# Reading a Nanobody Interface on a Cyanobacterial Chemotaxis Protein, One Mutation at a Time

The surface covered here is a mixed one. Strands and loops supply most of it, parts of two helices complete it, and an exposed tryptophan lies among greasy isoleucines and leucines, with charged side chains close by. The target is a chemotaxis signal transduction protein from Cyanophyceae, possibly a single domain of it. The binder is a nanobody, a single antibody domain that makes contact largely through three loops, CDR1 to CDR3. Every structure and every binding effect described below is computed, not measured.

Target sequence: MNASNIKLLTQPQKNLGDGYLQFELNQNTAAVLLVNFIQEVAVLPLEAITSIPNTSEPILGLMSWRNRIIWVVDLPNILGFESQFYRMGQCNIIVISHQKETIGLMVPEIRGTVRFNSGAIQPPDSQDSHIVPYLNGCIWHENELNLLLNIQAILKSSFLHVK

Starting nanobody sequence: EVQLQASGGGFVQPGGSLRLSCAASGSTSNIIVVGWFRQAPGKEREFVSAIVLKGPAKSYYADSVKGRFTISRDNSKNTVYLQMNSLRAEDTATYYCAPIRFGASVDSYDYWGQGTQVTVSS

In silico complex, binder last:
């Protein structure tokens, strides 16, 4: 998804709700992010990310983005899941920004965009206490639970790993 | 504890060359990447180039300077260099060097040092 598609999805439409990017954290877990925080979705070769020695495990390295240098993090690992095996030399990167902080989130698979009304958001119904601090809620879509991620919590956790 | 000092600026004609230095005094243990930035009067500070200090020496360049500028490091002297070739009038600015820290979007002149003036004029 490029910047033009992101702009179209950030314009709310009545009766359809807000736009969300849907992606996988692993083969069993789907998640969504509000498109308003997303600057770009890119598929890049692994060589576009420069790994840095002696950083925390979730920190994958640095990449160039629009004449800037940004950190790239392993989003599943930040959230407490196992890192996913990247068998191909391609990386799915979601570039997010909030309050002038910009990072790249690597995820195993991008599914596409969906719309939900805010009323569809439910409290997390999970016995897994490790993920709950990273959630703004959960959304059922086509008989699948989608974790609604808390961007601020993800950014804060990422800062602690690089700090 | 780390103090980064940019130096080596001056006056140069278009097409000329200049080499800037960024010298660190004190411990660099918390610095992973050093970047060069520049600011022309009335404009926002913009990224120019960066180099990784730890591990492999990977370099990054803004599109406007690719092929003309070369960043390098000398870890034995705790110094980063910016070789600027084929200079143009639009390269005129005060140049700063600073650490690139994750999540640090607040800029401060105390942390950036004084900068060094580069003026490209015929």
């Amino acid at each position: 998804m490029n910047a033009s598609n992101i702009k179209l999805l950030t314009q709310p439409q009545k009766n359809l709700g807000d736009g969300y990017l849907q992606f996988e954290l692993n083969q069993n877990t789907a998640a969504v992010l509000l498109v308003n925080f997303i600057q770009e979705v890119a598929v890049l070769p692994l060589e576009a990310i420069t790994s840095i020695p002696n950083t925390s495990e979730p920190i994958l390295g640095l990449m160039s983005w629009r004449n800037r240098i940004i950190w790239v993090v392993d989003l599943p690992n930040i959230l407490g899941f196992e890192s996913q095996f990247y068998r191909m030399g391609q990386c799915n990167i979601i570039v997010i920004s909030h309050q002038k902080e910009t990072i790249g989130l690597m995820v195993p698979e991008i599914r596409g965009t969906v719309r939900f009304n805010s009323g569809a958001i439910q409290p997390p119904d999970s016995q897994d206490s490790h993920i709950v601090p990273y959630l703004n809620g959960c959304i059922w879509h086509e008989n699948e639970l989608n974790l609604l991620l808390n961007i601020q919590a993800i950014l804060k956790s990422s800062f602690l790993h690089v700090k | 504890e780390v103090q980064l000092q940019a130096s080596g600026g001056g006056f140069v004609q278009p097409g000329g060359s200049l080499r800037l230095s960024c010298a660190a005094s004190g411990s660099t243990s918390n610095i992973i990447v050093v970047g060069w930035f520049r600011q022309a009067p009335g404009k926002e500070r913009e990224f120019v180039s960066a180099i990784v200090l730890k591990g492999p020496a990977k370099s990054y360049y803004a599109d406007s300077v690719k092929g003309r500028f070369t960043i390098s490091r000398d870890n034995s002297k705790n110094t980063v260099y910016l070789q600027m070739n084929s200079l143009r009038a639009e390269d005129t600015a005060t140049y700063y060097c600073a650490p690139i820290r994750f999540g640090a979007s607040v800029d401060s002149y105390d942390y950036w040092g004084q900068g060094t003036q580069v003026t490209v004029s015929s």

Residues are numbered sequentially along each chain, not by an antibody scheme.

In the starting model, CDR1 residue Ile32 lies against target Ile52 and Trp71. In CDR2, Val52 meets target Ile52, Pro56 meets Pro53, and Lys58 rests on Thr50. Phe102 of CDR3 reaches Trp71, Ile103, Ser158, Phe159 and Val162. The framework helps too: Phe47 and Tyr60 cover target Ile69, Tyr60 also hydrogen-bonds to Thr50, and the backbone of Asp63 hydrogen-bonds to Asn67.

## K58H and S105N

The first design changes one residue in CDR2 and one in CDR3. Lys58 lies along target Thr50, while Ser105 only grazes target Lys100 and Glu101.

Affinity annotation (K58H, S105N): no predicted departure from the parent sequence, which therefore stays as it was.

His58 keeps the contact with Thr50. The side chain of Asn105 hydrogen-bonds to the backbone of Lys100 and rests on Glu101. The contacts do not explain why this extra polar bond brings no predicted gain.

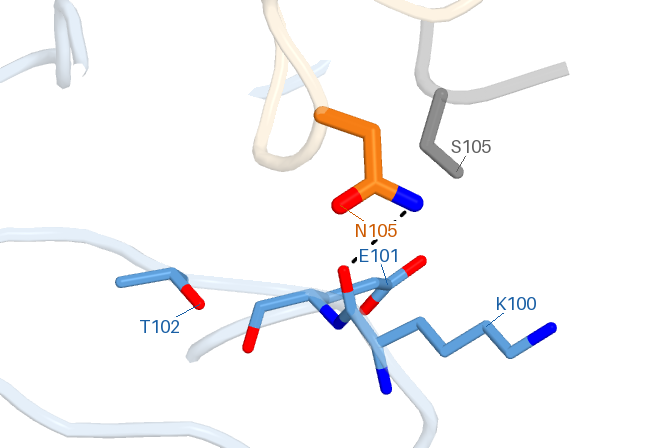
S105N beside target residues Lys100, Glu101 and Thr102, with the old side chain gray, the new one orange, the target blue, and the old binder laid onto the new pose. Only one of the repeated predictions is pictured each time, with dashes for its possible hydrogen bonds; the description keeps to bonds found in a majority of the models.

## A50D, G55P, F102Y and S105D

This design, again from the starting sequence, makes two mutations in CDR2 and two in CDR3. Ala50 sits lightly near target Ile69 and Gly55 near Pro53. Phe102 holds its broad greasy contact around Trp71, and Ser105 grazes Lys100 and Glu101.

The combination appears strongly detrimental to binding in the prediction, and the parent sequence is kept.

The model gives no trustworthy placement for the variant, so its new contacts cannot be read. One plausible contributor is A50D, which brings a charge close to greasy Ile69, but four mutations arrive together and none can be singled out.

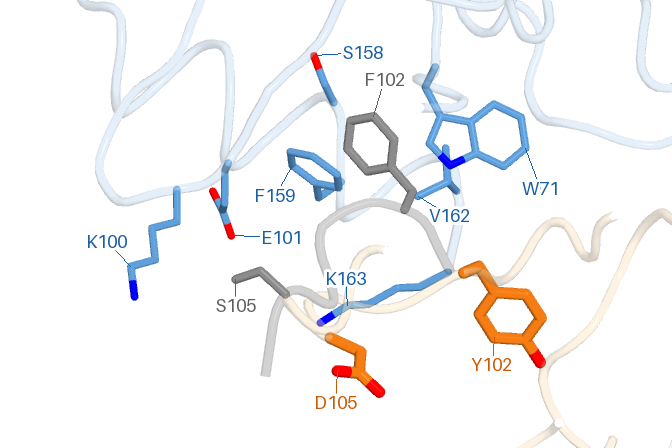
F102Y and S105D, with target residues including Trp71, Lys100, Glu101, Phe159 and Val162.

## I32Y and S105Y

Here both mutations introduce tyrosine. Ile32 in CDR1 touches target Ile52 and Trp71, and Ser105 in CDR3 has only its slight contact with Lys100 and Glu101.

Given I32Y and S105Y, the variant is expected to surpass the parent sequence in binding the target. It becomes the new parent.

Tyr32 now covers Ile52, Pro53 and Asn54, while Tyr105 finds no lasting partner. The whole pose shifts: Phe102 gains Leu160 but gives up Ser158, Phe159 and Val162. Tyrosine's larger, partly polar ring probably suits the mixed loop at 52–54, though the shift and the second mutation blur the credit.

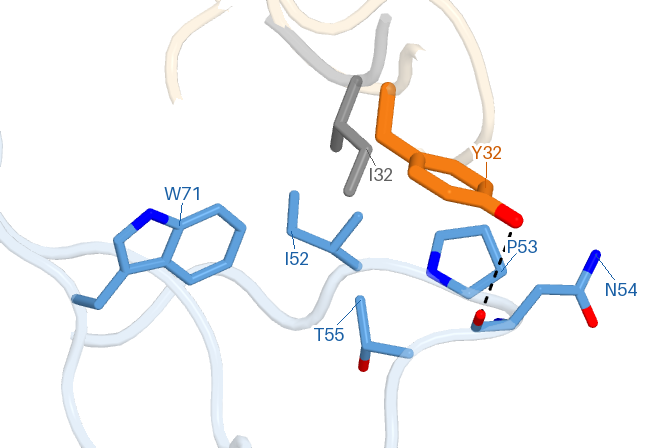
I32Y facing target residues Ile52, Pro53, Asn54, Thr55 and Trp71.

## I100T

This design changes a single CDR3 residue of the new parent. Ile100 sits near the edge of target Trp71, with only light contact.

Variant I100T: predicted affinity loss, and a large one. The parent sequence does not change.

No reliable pose emerges for Thr100. Because the mutation stands alone, the predicted loss belongs to it. Threonine is smaller and more polar than isoleucine, so it is likely a poorer neighbor for a broad greasy tryptophan.

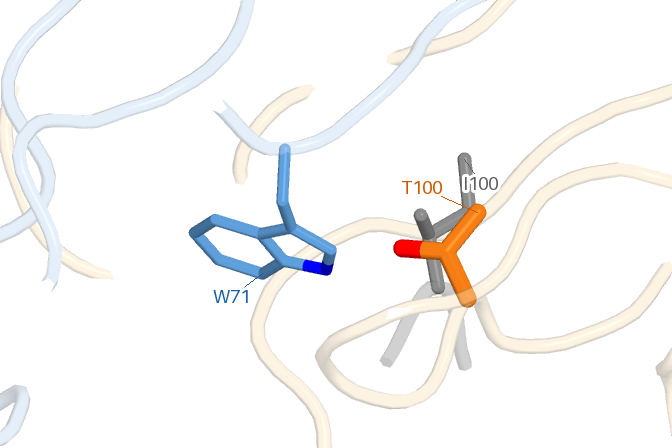
I100T beside target residue Trp71.

## R101L and D107E

Two further CDR3 positions change together. Arg101 brushes target Trp71, and Asp107 has no steady contact with the target.

Summed up in a word, the predicted effect of R101L with D107E is "worse", so the parent sequence is retained.

The new contacts look like the old ones: Leu101 brushes Trp71, and Glu107 reaches nothing steadily. They offer no explanation for the decline.

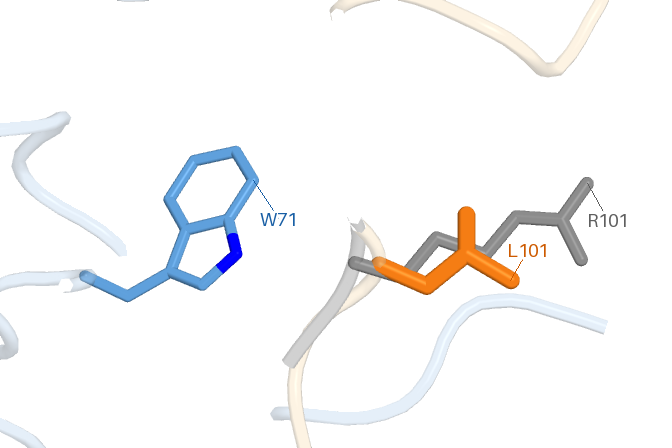
R101L beside target residue Trp71.

## N30Q, K58T, R101L and G103Y

This design touches all three loops. Asn30 in CDR1 has no steady target contact, Lys58 in CDR2 rests on Thr50, Arg101 brushes Trp71, and Gly103 lies close to Glu101.

The thing to know about this combination is that it is predicted to weaken the interaction with the target greatly. It is not carried forward.

The variant has no dependable modelled pose. Replacing glycine, which has no side chain, with bulky tyrosine may crowd the interface, but the three companion mutations prevent a firm assignment.

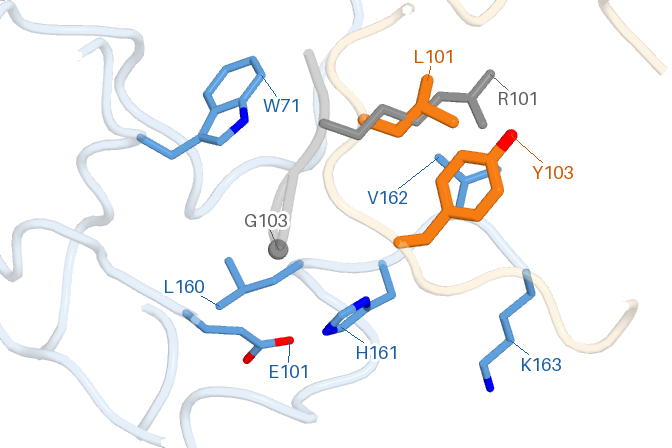
G103Y and R101L near target residues Trp71, Glu101, Leu160 and His161, with the variant laid onto the earlier design's pose.

## A57D, R101L, F102A and D107E

R101L and D107E return, now joined by A57D in CDR2 and F102A in CDR3. Ala57 and Asp107 lack steady target contacts, and Arg101 brushes Trp71. Phe102 covers Trp71, Ile103 and Leu160.

Affinity annotation (A57D, R101L, F102A, D107E): predicted improvement over the parent sequence. This variant becomes the parent.

Ala102 now sits against Thr55 and Trp71, and the backbone of Leu101 hydrogen-bonds to Trp71. Glu107 forms a salt bridge with Arg68, which Phe47 also touches. Tyr105, previously idle, meets Glu101 and Thr102. Asp57 stays without a steady partner. The smaller side chain at 102 may let CDR3 sit closer, although the gain belongs to the set as a whole.

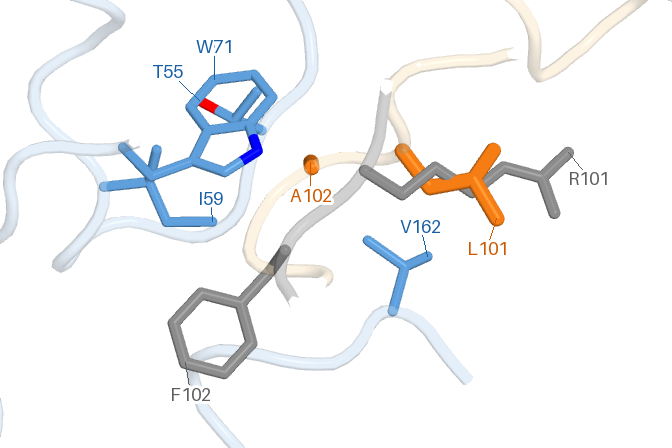
F102A and R101L around target residues Thr55, Ile59, Trp71 and Val162, with the old binder laid onto the new pose.

## Y32L, Y105R, E107F and S108R

Four positions change in the new parent. Tyr32 covers Ile52, Pro53 and Asn54 and hydrogen-bonds to Asn54. Tyr105 spans Glu101, Thr102, Ile103 and Leu155, and its side chain hydrogen-bonds to the backbone of Leu155. Glu107 holds Arg68, and Ser108 lightly meets Glu101.

Taken together, these mutations appear highly detrimental to binding, as modelled. The parent sequence stands.

The pose shifts. Leu32 moves to Trp71, Arg105 also contacts Trp71 and hydrogen-bonds to it through its backbone, and Phe107 and Arg108 hold nothing steadily. Val33 loses target Ile52 and Leu62, and Phe47 loses Arg68. Uncharged phenylalanine cannot replace glutamate's salt bridge, which is probably part of the cost.

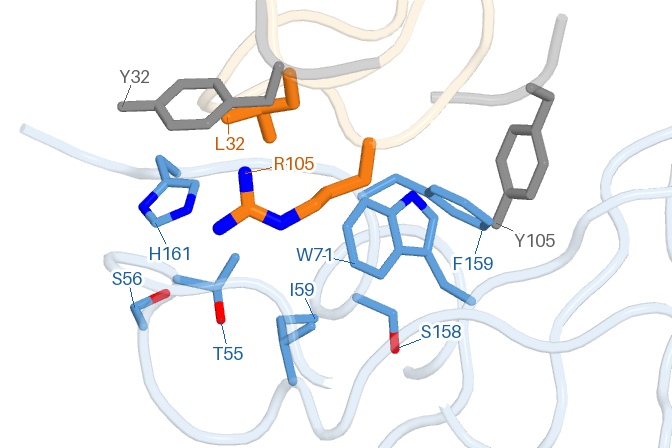
Y105R and Y32L near target residues Thr55, Ile59, Trp71, Phe159 and His161, with the old binder laid onto the new pose.

## L101N, A102R, G103H and Y105L

All four mutations fall in CDR3. Leu101 hydrogen-bonds to Trp71 through its backbone, Ala102 nestles against Thr55 and Trp71, and Gly103 lies lightly among Ile59, Trp71, Leu160 and His161. Tyr105 makes its wide contact from Glu101 to Leu155.

Given these four mutations, the variant is expected to fall short of the parent sequence in binding the target, and the parent is kept.

Asn101 keeps the backbone bond. Arg102 reaches Trp71, Leu160 and Val162, and its side chain hydrogen-bonds to the backbone of Phe159. His103 meets His161. Leu105, however, retains only Glu101. Leucine has no hydroxyl or ring, so the loss of Tyr105's contacts may outweigh the gains elsewhere.

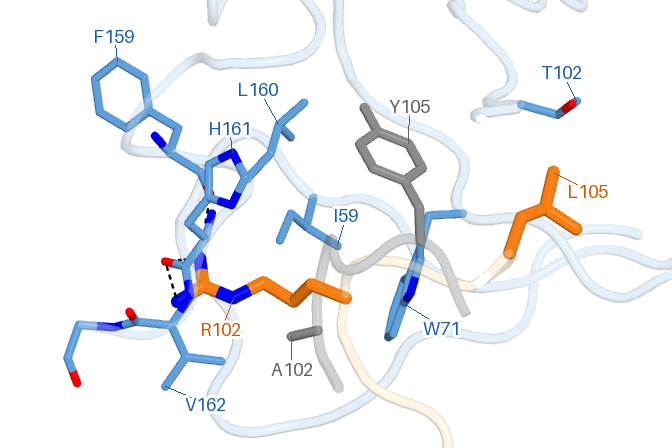
A102R and Y105L among target residues Trp71, Thr102, Phe159, Leu160 and Val162.

## Y32F, L101Q, Y105K and S108D

This design modifies CDR1 and three CDR3 positions of the same parent. Tyr32 hydrogen-bonds to Asn54 and covers the neighboring loop, Leu101 offers its backbone to Trp71, Tyr105 spans Glu101 to Leu155, and Ser108 lies near Glu101.

Variant Y32F, L101Q, Y105K, S108D: predicted affinity loss, again large. Nothing is carried forward.

The modelled placement is too uncertain to interpret. Lysine lacks the aromatic ring that Tyr105 spreads over the target, a likely handicap, but its share of the loss cannot be separated.

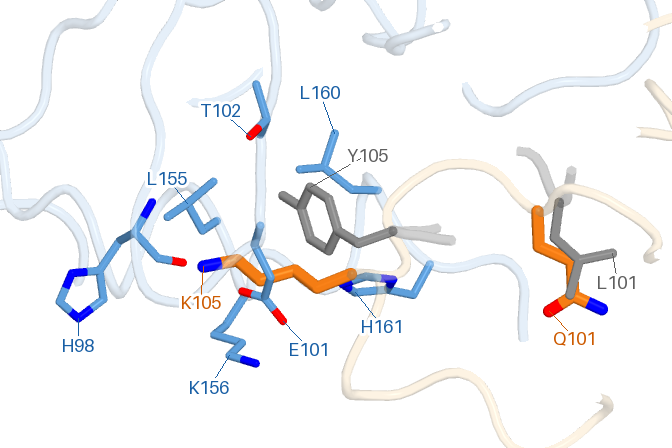
Y105K and L101Q near target residues Glu101, Thr102, Leu155 and His161, with the variant laid onto the earlier design's pose.

## G55I, I100Y, A102Q and G103E

One CDR2 glycine and three CDR3 residues change here. Gly55 skims Pro53, Ile100 now lies firmly against Trp71, Ala102 touches Thr55 and Trp71, and Gly103 skims Ile59, Trp71, Leu160 and His161.

In a word, the prediction for this set is "worse", by a wide margin. The parent sequence remains in place.

Again the model cannot settle the complex. All four replacements are larger than the residues they replace, so crowding is a reasonable suspicion, though not one this design can pin to a position.

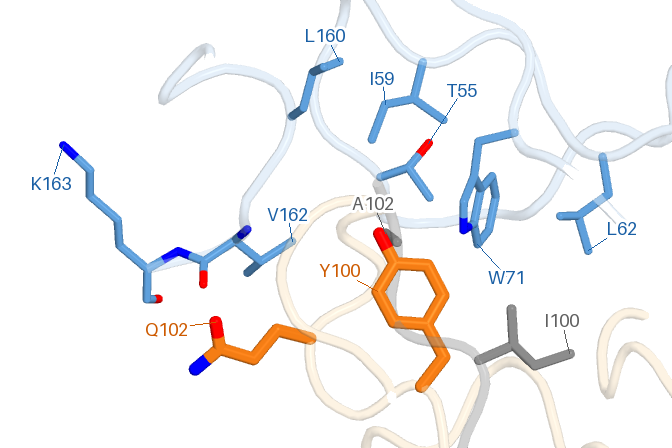
A102Q and I100Y around target residues Thr55, Ile59, Trp71 and Leu160, with the variant laid onto the earlier design's pose.

## Y32Q

This single mutation returns to CDR1. Tyr32 lies over Ile52, Pro53 and Asn54 and hydrogen-bonds to Asn54.

The thing to know about Y32Q is that it is predicted to strengthen the interaction with the target. The variant becomes the parent.

Gln32 still covers Ile52, and its side chain hydrogen-bonds to the backbone of Pro53. Val33 loses its contact with Ile52. A compact polar side chain seems to serve this loop well, but the contact list is no longer than before and does not fully explain the gain.

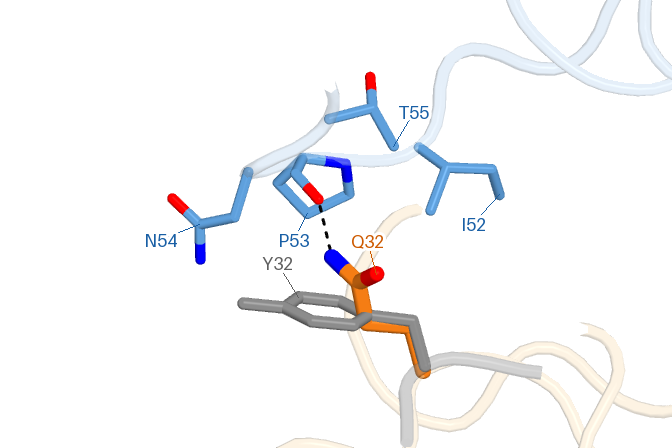
Y32Q facing target residues Ile52, Pro53, Asn54 and Thr55.

## V52M and Y105N

The next design pairs CDR2 with CDR3. The binder's Val52 lies on target Ile52, and Tyr105 has its full contact with Glu101, Thr102, Ile103 and Leu155.

Affinity annotation (V52M, Y105N): large predicted decline from the parent sequence, which is kept.

Met52 touches Thr50 as well as Ile52, while Pro56 loses Thr50. Asn105 retains only Glu101. The small, non-aromatic asparagine probably cannot cover what tyrosine did, although V52M may also contribute.

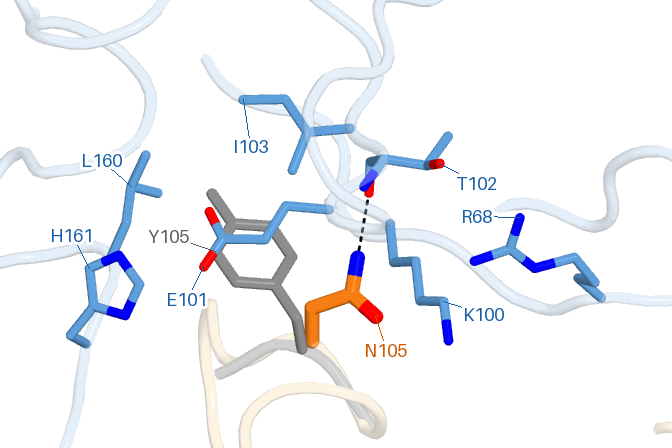
Y105N among target residues Arg68, Glu101, Thr102, Ile103 and Leu160.

## Q32Y, V33A, A102L and Y105S

This design restores tyrosine at 32 and changes three other positions. Gln32 hydrogen-bonds to the backbone of Pro53, Val33 lies on Leu62, Ala102 sits against Thr55 and Trp71, and Tyr105 spans Glu101 to Leu155.

The set appears severely detrimental to binding, according to the prediction, and the parent sequence is unchanged.

No pose can be trusted here. Serine is far smaller than tyrosine and has no ring, so lost coverage at 105 is one likely factor among four.

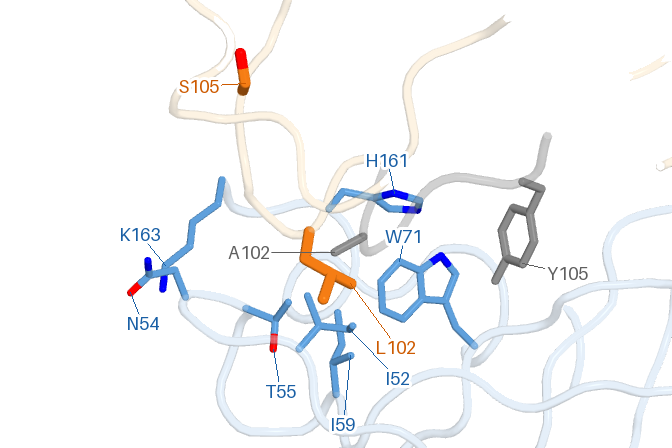
Y105S and A102L near target residues Ile52, Asn54, Thr55, Trp71 and His161, with the variant laid onto the earlier design's pose.

## A102Y and S108Y

Two CDR3 residues become tyrosine. Ala102 touches Thr55 and Trp71, and Ser108 just reaches Glu101.

Given A102Y and S108Y, the variant is expected to fall far short of the parent sequence in binding the target. The parent is retained.

Tyr102 contacts Trp71, Ile103 and Leu160, and its side chain hydrogen-bonds to the backbone of Leu155. Tyr105 loses that same hydrogen bond, along with Thr102 and Ile103, and Tyr108 finds no steady contact. The bulky newcomer probably displaces Tyr105 from its partners.

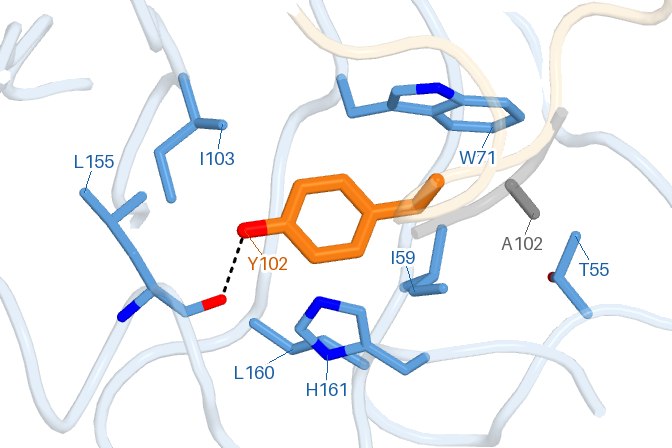
A102Y among target residues Thr55, Trp71, Ile103, Leu155 and Leu160.

## The Final Design

The overall best is the variant created by Y32Q. Relative to the starting sequence it carries I32Q, A57D, R101L, F102A, S105Y and D107E, and its predicted affinity is far better.

Final nanobody sequence: EVQLQASGGGFVQPGGSLRLSCAASGSTSNIQVVGWFRQAPGKEREFVSAIVLKGPDKSYYADSVKGRFTISRDNSKNTVYLQMNSLRAEDTATYYCAPILAGAYVESYDYWGQGTQVTVSS

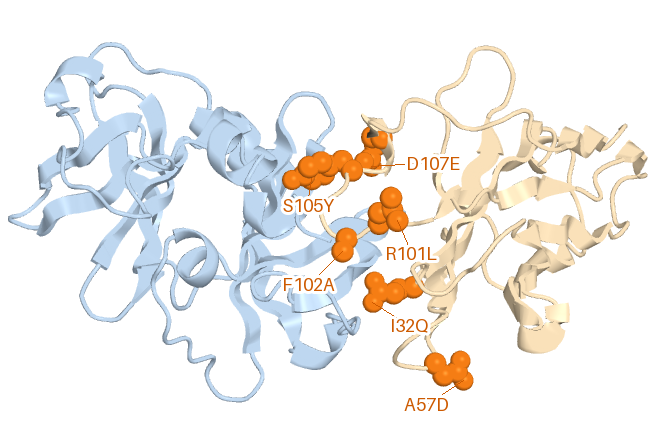
The whole final complex, with the target pale blue, the binder pale orange, and the side chains that differ from the start shown as orange spheres.

## What This Target Wants from a Binder

The predictions favor a CDR3 that fits closely around target Trp71. Position 100 should be greasy and aliphatic: I100T alone brings a large predicted loss. Position 102 favors small alanine, since every larger replacement tried there after F102A accompanies a decline, always with other mutations. Position 101 contributes through its backbone, so its side chain matters less clearly.

Position 105 favors tyrosine, which covers Glu101, Thr102, Ile103 and Leu155. Arginine, leucine, lysine, asparagine and serine all appear in weaker designs once that contact exists, though never alone. Position 107 favors glutamate, whose negative charge pairs with Arg68, provided the pose brings them together.

In CDR1, position 32 favors a polar, uncharged side chain that can hydrogen-bond near Pro53; glutamine has the clearest support. Nearby, the binder's Val33 and Val52 supply modest greasy contacts with Leu62 and Ile52. Lys58 and Pro56 rest on Thr50, and histidine seems tolerable at 58. The framework adds Phe47 and Tyr60 on Ile69, Glu44 paired with Lys100, and Asp63 with Asn67.

What to avoid is bulk at 102 and, more tentatively, side chains at Gly55 and Gly103 or replacements at Ser108. These last cautions come only from combined mutations, so they are best treated as hypotheses to test one at a time.